Designing an antibody against a DNA-entry nuclease

The target is a DNA-entry nuclease from Bacillales, possibly just one domain of it.

Target sequence: MSLIDGSVKYDDQGRMKYHPKYHTRHGKRFTEDELIYLCKFWEIDNIRDLSLGLGKTEMTLASRITNLKKSGKYEVYKAMELSD

Starting antibody Fv, each chain numbered sequentially: VH: QVQLVESGGGVVQPGRSLRLSCASSGFNVRDYYMHWVRQPPGKGLEWVAFIRGIADFKYYSDSVKGRFTISRDNSKNTVYLQMNSLRAEDTALYYCARDMERRRTSFAIAYWGQGTLVTVSS VL: EIVLTQSPSSLSASVQDRVTITCRASQVIDNYLAWFQQKPGKAPKLLIYAASKLQSGVPSRFRGSGSGTDFTLTISSLQPEDFATYYCQQYYSYALTFGGGTKVDIK

Predicted complex (target, then binder):
Amino acid sequence: MSLIDGSVKYDDQGRMKYHPKYHTRHGKRFTEDELIYLCKFWEIDNIRDLSLGLGKTEMTLASRITNLKKSGKYEVYKAMELSD
Amino acid sequence: QVQLVESGGGVVQPGRSLRLSCASSGFNVRDYYMHWVRQPPGKGLEWVAFIRGIADFKYYSDSVKGRFTISRDNSKNTVYLQMNSLRAEDTALYYCARDMERRRTSFAIAYWGQGTLVTVSS
Amino acid sequence: EIVLTQSPSSLSASVQDRVTITCRASQVIDNYLAWFQQKPGKAPKLLIYAASKLQSGVPSRFRGSGSGTDFTLTISSLQPEDFATYYCQQYYSYALTFGGGTKVDIK
Repeated sequence: MSLIDGSVKYDDQGRMKYHPKYHTRHGKRFTEDELIYLCKFWEIDNIRDLSLGLGKTEMTLASRITNLKKSGKYEVYKAMELSD
Repeated sequence: QVQLVESGGGVVQPGRSLRLSCASSGFNVRDYYMHWVRQPPGKGLEWVAFIRGIADFKYYSDSVKGRFTISRDNSKNTVYLQMNSLRAEDTALYYCARDMERRRTSFAIAYWGQGTLVTVSS
Repeated sequence: EIVLTQSPSSLSASVQDRVTITCRASQVIDNYLAWFQQKPGKAPKLLIYAASKLQSGVPSRFRGSGSGTDFTLTISSLQPEDFATYYCQQYYSYALTFGGGTKVDIK
């Protein structure tokens, strides 16, 4: 989704910059459920929707995914179930 | 299998409040865009709000922003619409709805409840 | 806000007619457009998503086309059960919007 509201700023690559209304989890450590959510939907959601659903910037998610793939944890979290 | 059942509609005076509920089954409300869509009697469809994601990303139409609050209780698999400062133009059948499936390009609203009628009149 | 303008607002047609309904967006929305059918007293039913993809269980006489700003729903041979109101809906923006509707009546 391209449009949200006029207070939102974008970087040179078109990624949504940090916005306190939309990135409510910015600067907080990922919980286990957030890592499961991220990994389950990384290849399903577009990155903006996933970013807004987690409350973390698009850049934070991309960086975290890269590190999870390097450590071998991406597939582990992707296979887990969210707690309810 | 997917089921959405709205409740909480009724007749209220302008300025009053009402809370709608959408009891859902067959899927987890956390995993989808959950919507409220309204239809005034004899008129067209108007999207009202959605909620999505583990961090409760919410978005509202300009017509209800500041007056309505969408929320959910994942343990009850239920979505709510708190409607404050009700006006005559809020009179409508209110549908709860879910998007089609979770895909990068998919936001089409495929599953709808039966609706619950809200009438705002003096 | 992305405004969707449907044409015509209403039409009359006979069984087996070819019916064409248009939806024009106020800005480019790529293929993020859906079509709904609604009969009196019923919830809307999704017919078409992604401008041209047929929803499961929808008869093949329904066809969606277009991209960008101009979209068309075509019913190739109108059946008695197709007399209804049809809405387009864009999901390009998070501020979702519907068209004003097109009522299809028996002639």

The structures and binding effects that follow are computed rather than measured, and may be mistaken.

We begin with heavy R104→L, in CDR-H3, which ranks far worse than the start. The arginine only grazes the target's I44, yet with leucine the complex cannot be modelled reliably. So light a contact doesn't explain the drop.

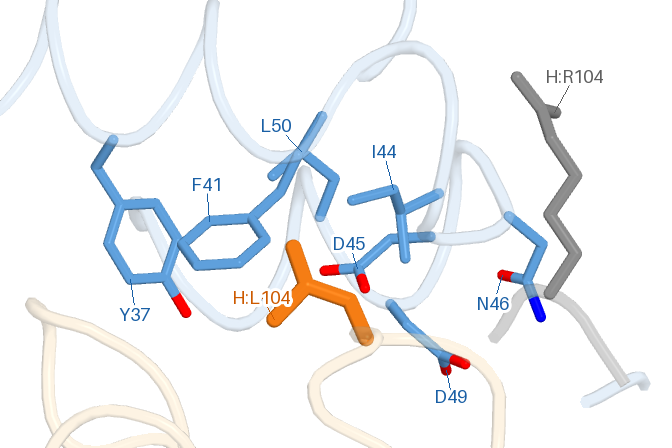
Heavy R104→L laid onto the earlier pose near target I44 and D45, with the old side chain gray, the new one orange and the target blue. Only one of the repeated predictions is pictured each time, with dashes for its possible hydrogen bonds; the discussion ignores those that don't recur across predictions.

Heavy R52→N, in CDR-H2, is predicted to be strongly deleterious. Arginine forms salt bridges with target D45 and D49, while asparagine yields no dependable pose. It may be too short to reach that acidic patch.

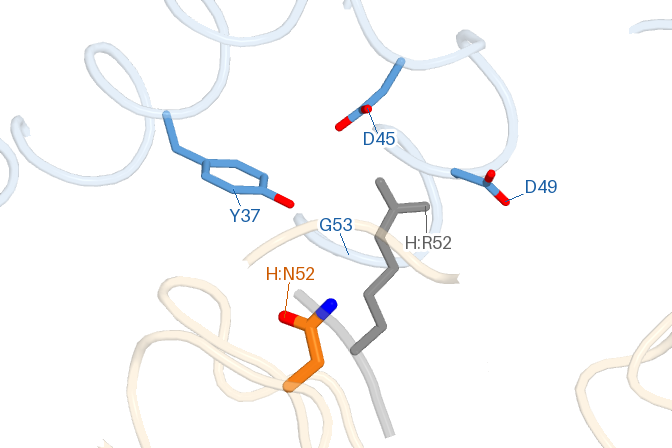
Heavy R52→N with target D45 and D49.

Next, heavy Y33→F/R52→Y with light Y91→S ranks better, and becomes the best design so far. In CDR-H1, heavy F33 trades a hydrogen bond to target D49 for packing against it. Heavy Y52 gives up the salt bridges, but hydrogen-bonds to target D45 and rests on D49 and G53, so positive charge seems dispensable here. Light 91, in CDR-L3, makes no lasting contact either way.

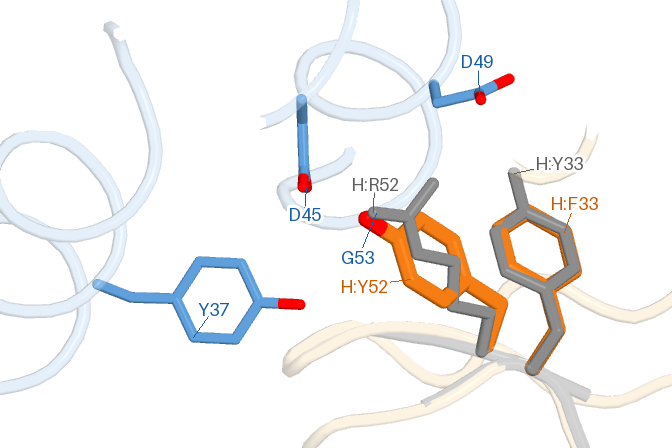
Heavy Y33→F/R52→Y with target Y37, D45, D49 and G53.

Heavy D31→Y, in CDR-H1, is predicted to be beneficial, and we keep it. Aspartate merely brushes target L82, whereas tyrosine lies against Y37 and L82 and hydrogen-bonds to the S83 backbone. The ring probably helps by covering hydrophobic surface. Nearby, heavy R30 gains a salt bridge to target D33, and heavy Y52 a hydrogen bond to target Y37.

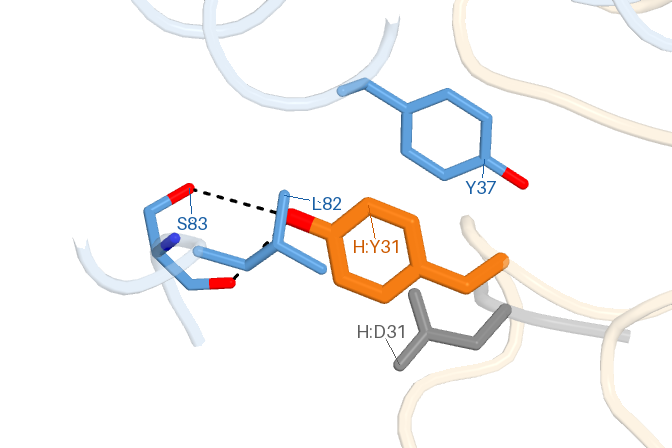
Heavy D31→Y with target Y37, L82 and S83.

Heavy I54→L/R104→K with light D30→G/Y32→N is predicted to bind better, so these edits carry forward too. In CDR-H2, the leucine keeps isoleucine's contacts with target E34, Y37 and G53, and adds the target's own L54. Heavy 104 and light 32, in CDR-L1, let go of target M1, which heavy F33 picks up. Light 30 stays off the target. We can't credit any one edit.

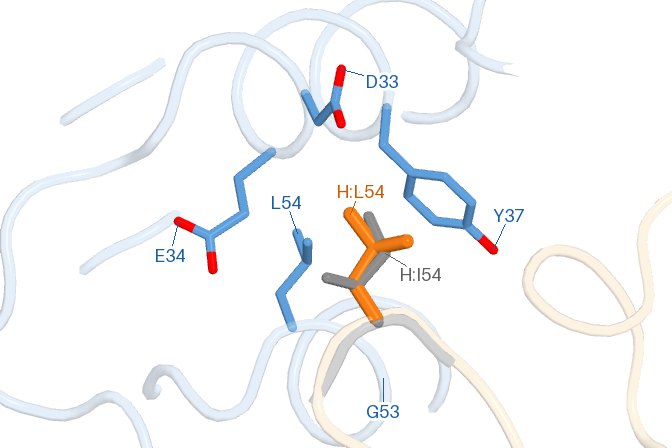
Heavy I54→L with target E34, Y37, G53 and L54.

In CDR-L3, light Y92→N/S93→T/Y94→Q ranks far worse. Light Y94 spans target M1, L3, I4, R48, D49 and L52, and hydrogen-bonds to D49. Glutamine holds only the N-terminal part of that surface. Light N92 loses target L3, and light T93 shifts from L3 to I4. Losing the ring that bridges tail and helix is a likely cost.

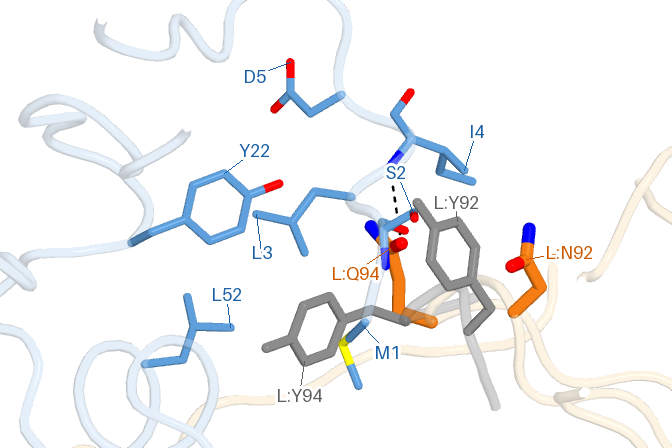
Light Y92→N/Y94→Q with target M1 through D5, Y22 and L52.

Heavy L54→Y is predicted to be neutral, so leucine stays. Tyrosine preserves leucine's contacts and adds packing and hydrogen bonding with target D33, while light Y94 loses its bond to the target's M1 backbone. Added contacts need not mean a better design.

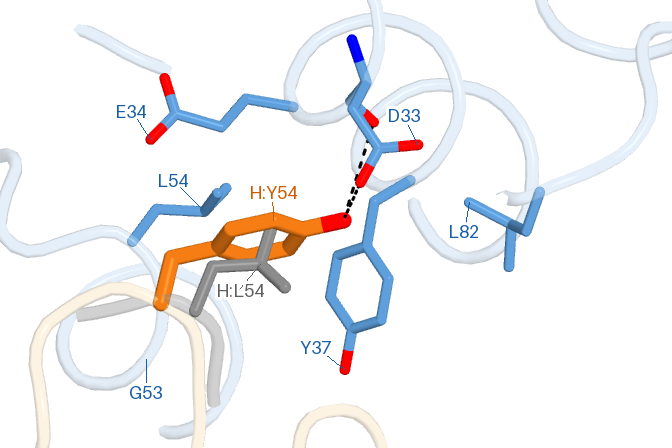
Heavy L54→Y with target D33, E34, Y37 and L54.

With heavy Y31→N/Y59→K and light Y94→R, predicted binding is much worse, and the pose changes. Heavy N31 comes off the target. Heavy 59, in CDR-H2, leaves target I4, D5 and Y22 for a salt bridge with D49, while light R94 moves to target Y37, F41 and D45. The new charge pair apparently can't replace the tyrosines' packing.

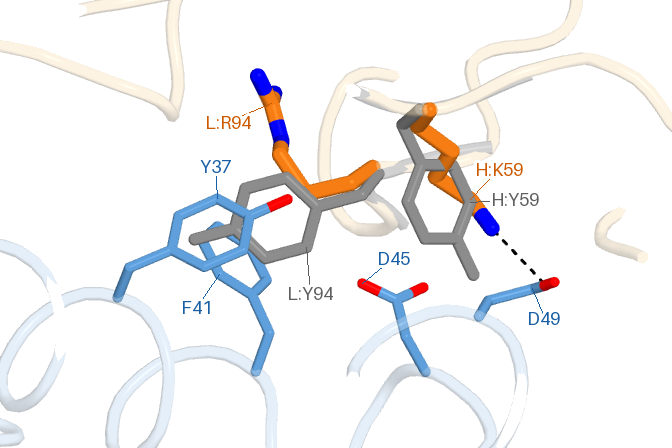
Heavy Y59→K and light Y94→R, the old binder laid onto the new pose, with target Y37, F41, D45 and D49.

Heavy Y31→Q/F57→L with light Y92→R also ranks far worse. Heavy Q31 still touches target Y37 and L82 but loses the bond to S83. In CDR-H2, heavy L57 keeps target Y22 and L52 but no longer reaches I4, and light R92 releases target S2. A looser hold on the N-terminal tail may contribute.

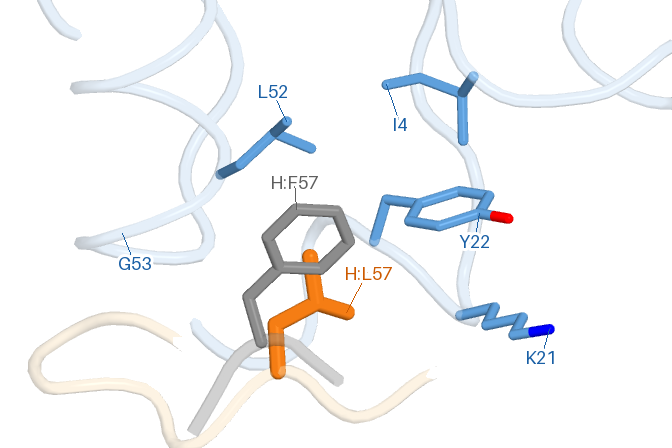
Heavy F57→L with target I4, Y22 and L52.

For heavy F33→I/Y52→W with light Y92→M/S93→I, the prediction is strongly deleterious. Heavy I33 loses target M1 and D49. Heavy W52 still meets target D49, but loses G53 and the hydrogen bond to Y37, so bulk alone seems insufficient. Both edited light residues slip off target L3.

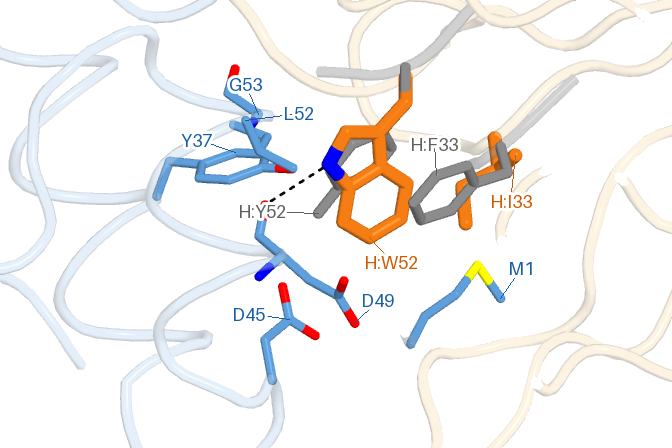
Heavy F33→I/Y52→W with target M1, Y37, D49 and G53.

On its own, light Y92→R ranks about the same and is not kept. Arginine maintains the backbone hydrogen bonds to target S2 and L3, and still packs against L3. Backbone pairing may matter more here than the ring. This also points to the heavy edits as the trouble in the earlier variant containing light R92.

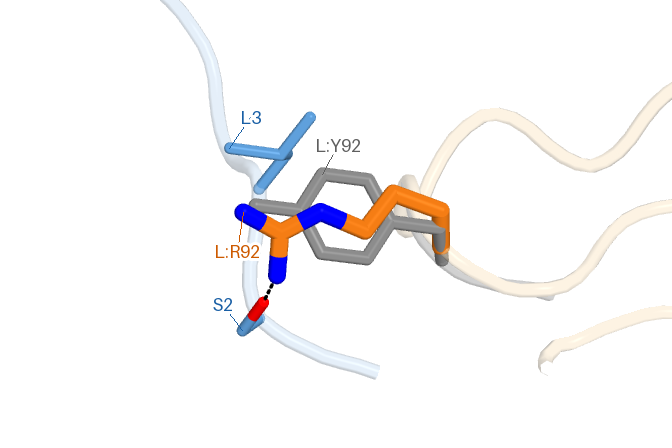
Light Y92→R with target S2 and L3.

Heavy Y31→F/L54→T/K104→N with light S93→Y is predicted to bind worse. Heavy F31 keeps its packing but, lacking a hydroxyl, loses the bond to target S83. The smaller heavy T54 gives up target E34 and L54. Heavy N104 engages target I44 and D45, and light Y93 adds target I4, apparently without making up the difference.

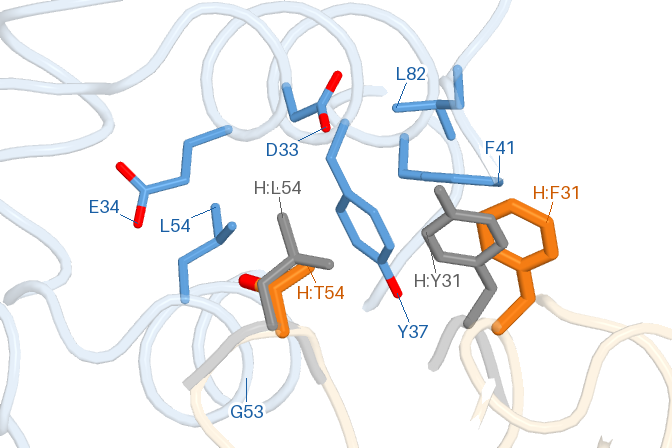
Heavy Y31→F/L54→T with target E34, Y37, L54 and L82.

Now heavy F50→W/Y59→F with light Y94→S/L96→E, across CDR-H2 and CDR-L3, ranks far worse. No trustworthy pose emerges. Heavy F50 has no steady contact to lose, but the edits remove light Y94's ring, the heavy Y59 hydroxyl that presumably bonds to target D5, and light L96's hydrophobic contact with target M1. Any of these could matter.

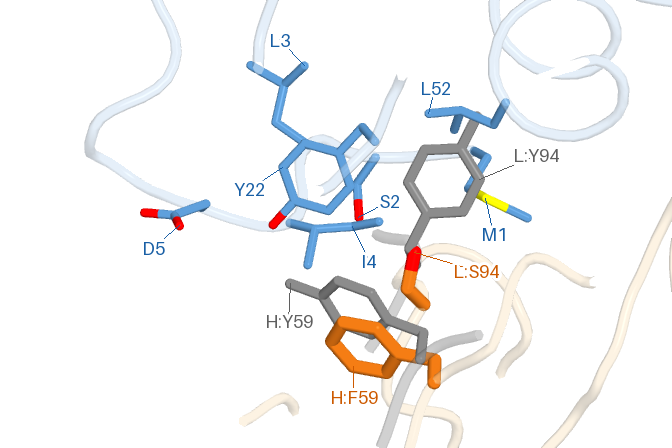
Heavy Y59→F and light Y94→S with target M1 through D5, Y22 and L52.

Heavy F33→W/Y52→R/A55→V/R102→Y is predicted to bind much worse. In CDR-H3, heavy R102 hydrogen-bonds to target Y37, packs against F41 and I44, and forms a salt bridge with D45; tyrosine retains only I44. Heavy W33 loses target M1. Heavy R52 pairs with target D45, and heavy V55, in CDR-H2, adds packing around target R25 and G55, but these gains don't rescue the variant.

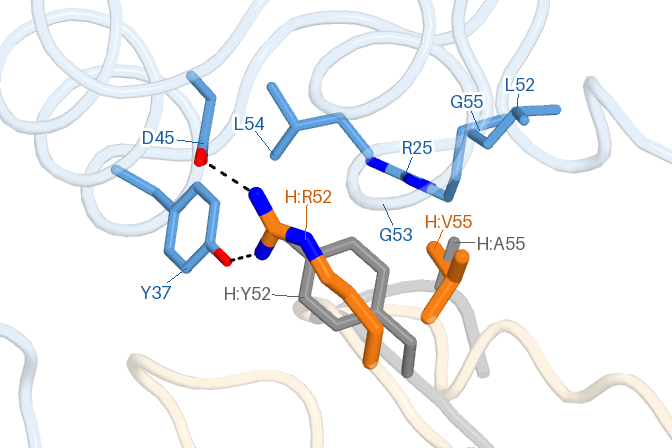
Heavy Y52→R/A55→V with target R25, Y37, D45 and G55.

Light S91→N leaves the ranking essentially unchanged, and serine stays. A glancing touch on target M1 becomes fuller packing, which seems to count for little.

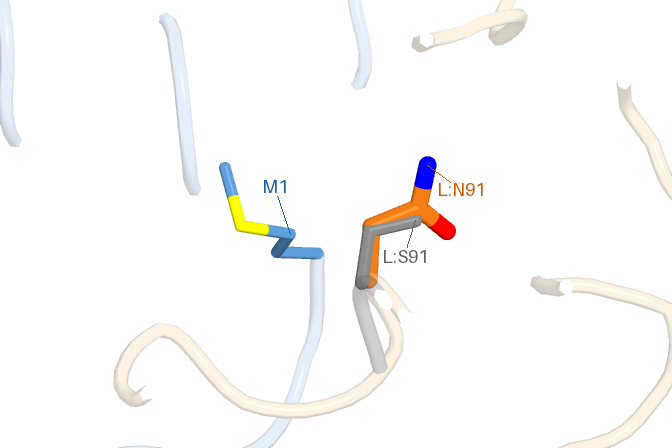
Light S91→N with target M1.

The variant heavy N28→S/Y52→P/L54→S/A55→G ranks far worse. It has no reliable pose. Heavy N28, in CDR-H1, only skims target S83 and D84, so the likelier cause is CDR-H2. There the edits strip side chains that cover target E34, Y37, D49 and L54, and proline and glycine may reshape the loop.

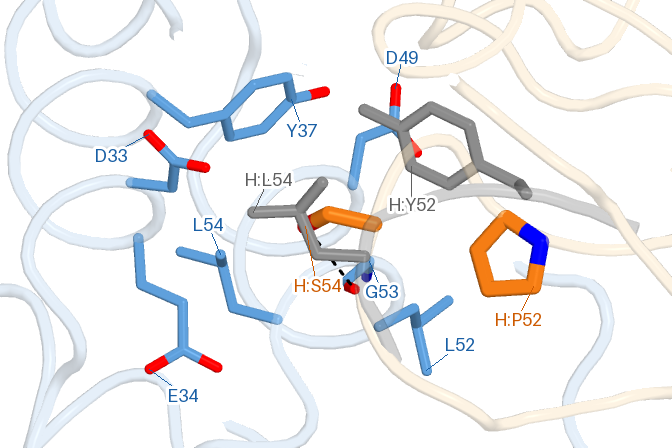
Heavy Y52→P/L54→S with target E34, Y37, D49, G53 and L54.

Heavy Y31→F/F33→V/A55→D/F57→L is predicted to be strongly deleterious. Heavy F31 loses target Y37 and S83 while picking up F41, heavy V33 loses contact altogether, and heavy L57 holds only target L52. Heavy D55 adds a hydrogen bond to the target's G55 backbone, which probably can't repay so much lost aromatic packing.

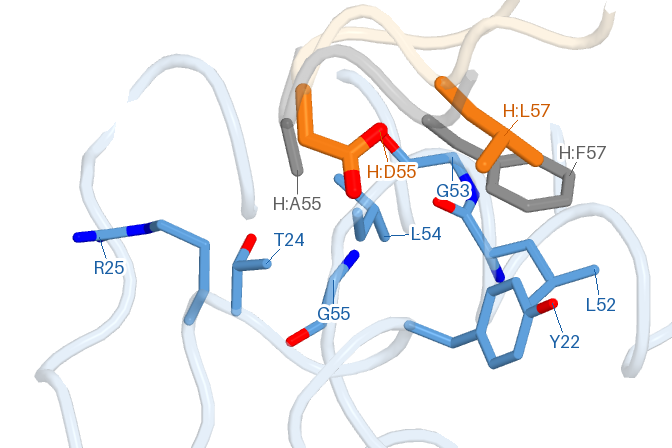
Heavy A55→D/F57→L with target Y22, L52, G53, L54 and G55.

The best design overall carries heavy D31→Y/Y33→F/R52→Y/I54→L/R104→K and light D30→G/Y32→N/Y91→S. It ranks far better than the start, and its interface is predicted with confidence.

Final sequence: VH: QVQLVESGGGVVQPGRSLRLSCASSGFNVRYYFMHWVRQPPGKGLEWVAFIYGLADFKYYSDSVKGRFTISRDNSKNTVYLQMNSLRAEDTALYYCARDMERRKTSFAIAYWGQGTLVTVSS VL: EIVLTQSPSSLSASVQDRVTITCRASQVIGNNLAWFQQKPGKAPKLLIYAASKLQSGVPSRFRGSGSGTDFTLTISSLQPEDFATYYCQQSYSYALTFGGGTKVDIK

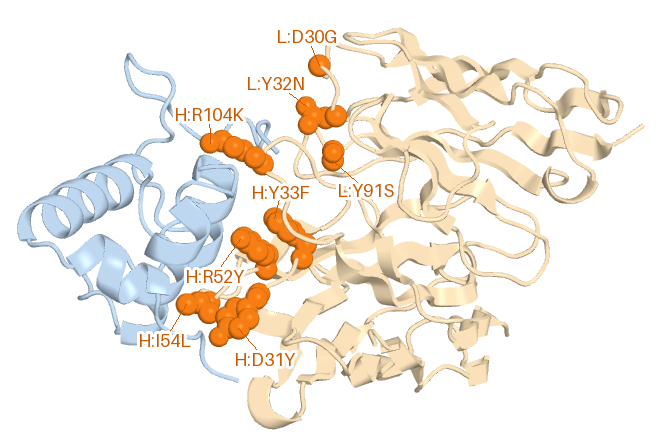
The final complex, target pale blue and binder pale orange, with side chains that differ from the start as orange spheres.

So what does this target want? The predictions favor aromatic cover, even beside its acidic residues. The clearest case is tyrosine at heavy 31, against target Y37 and L82. Phenylalanine at heavy 33 and tyrosine at heavy 52 suit target D49. Tyrosine at light 94 links that same helix to the N-terminal tail, while heavy F57 and Y59 cover target I4 and Y22. The favored charges are arginines at heavy 30 and 102, facing target D33 and D45.

The predictions also favor keeping the backbone pairing of CDR-L3 with target S2 and L3, and of heavy 54 and 55 with target G53. There is latitude in those loops: heavy 54 accepts leucine or tyrosine, light 91 serine or asparagine, and light 92 tyrosine or arginine.

They disfavor leucine at heavy 104 and asparagine at heavy 52, each tested alone in the starting design. They also argue against replacing light Y94 or shrinking the heavy-chain aromatics, though that evidence comes from combined edits and can't be pinned on individual positions.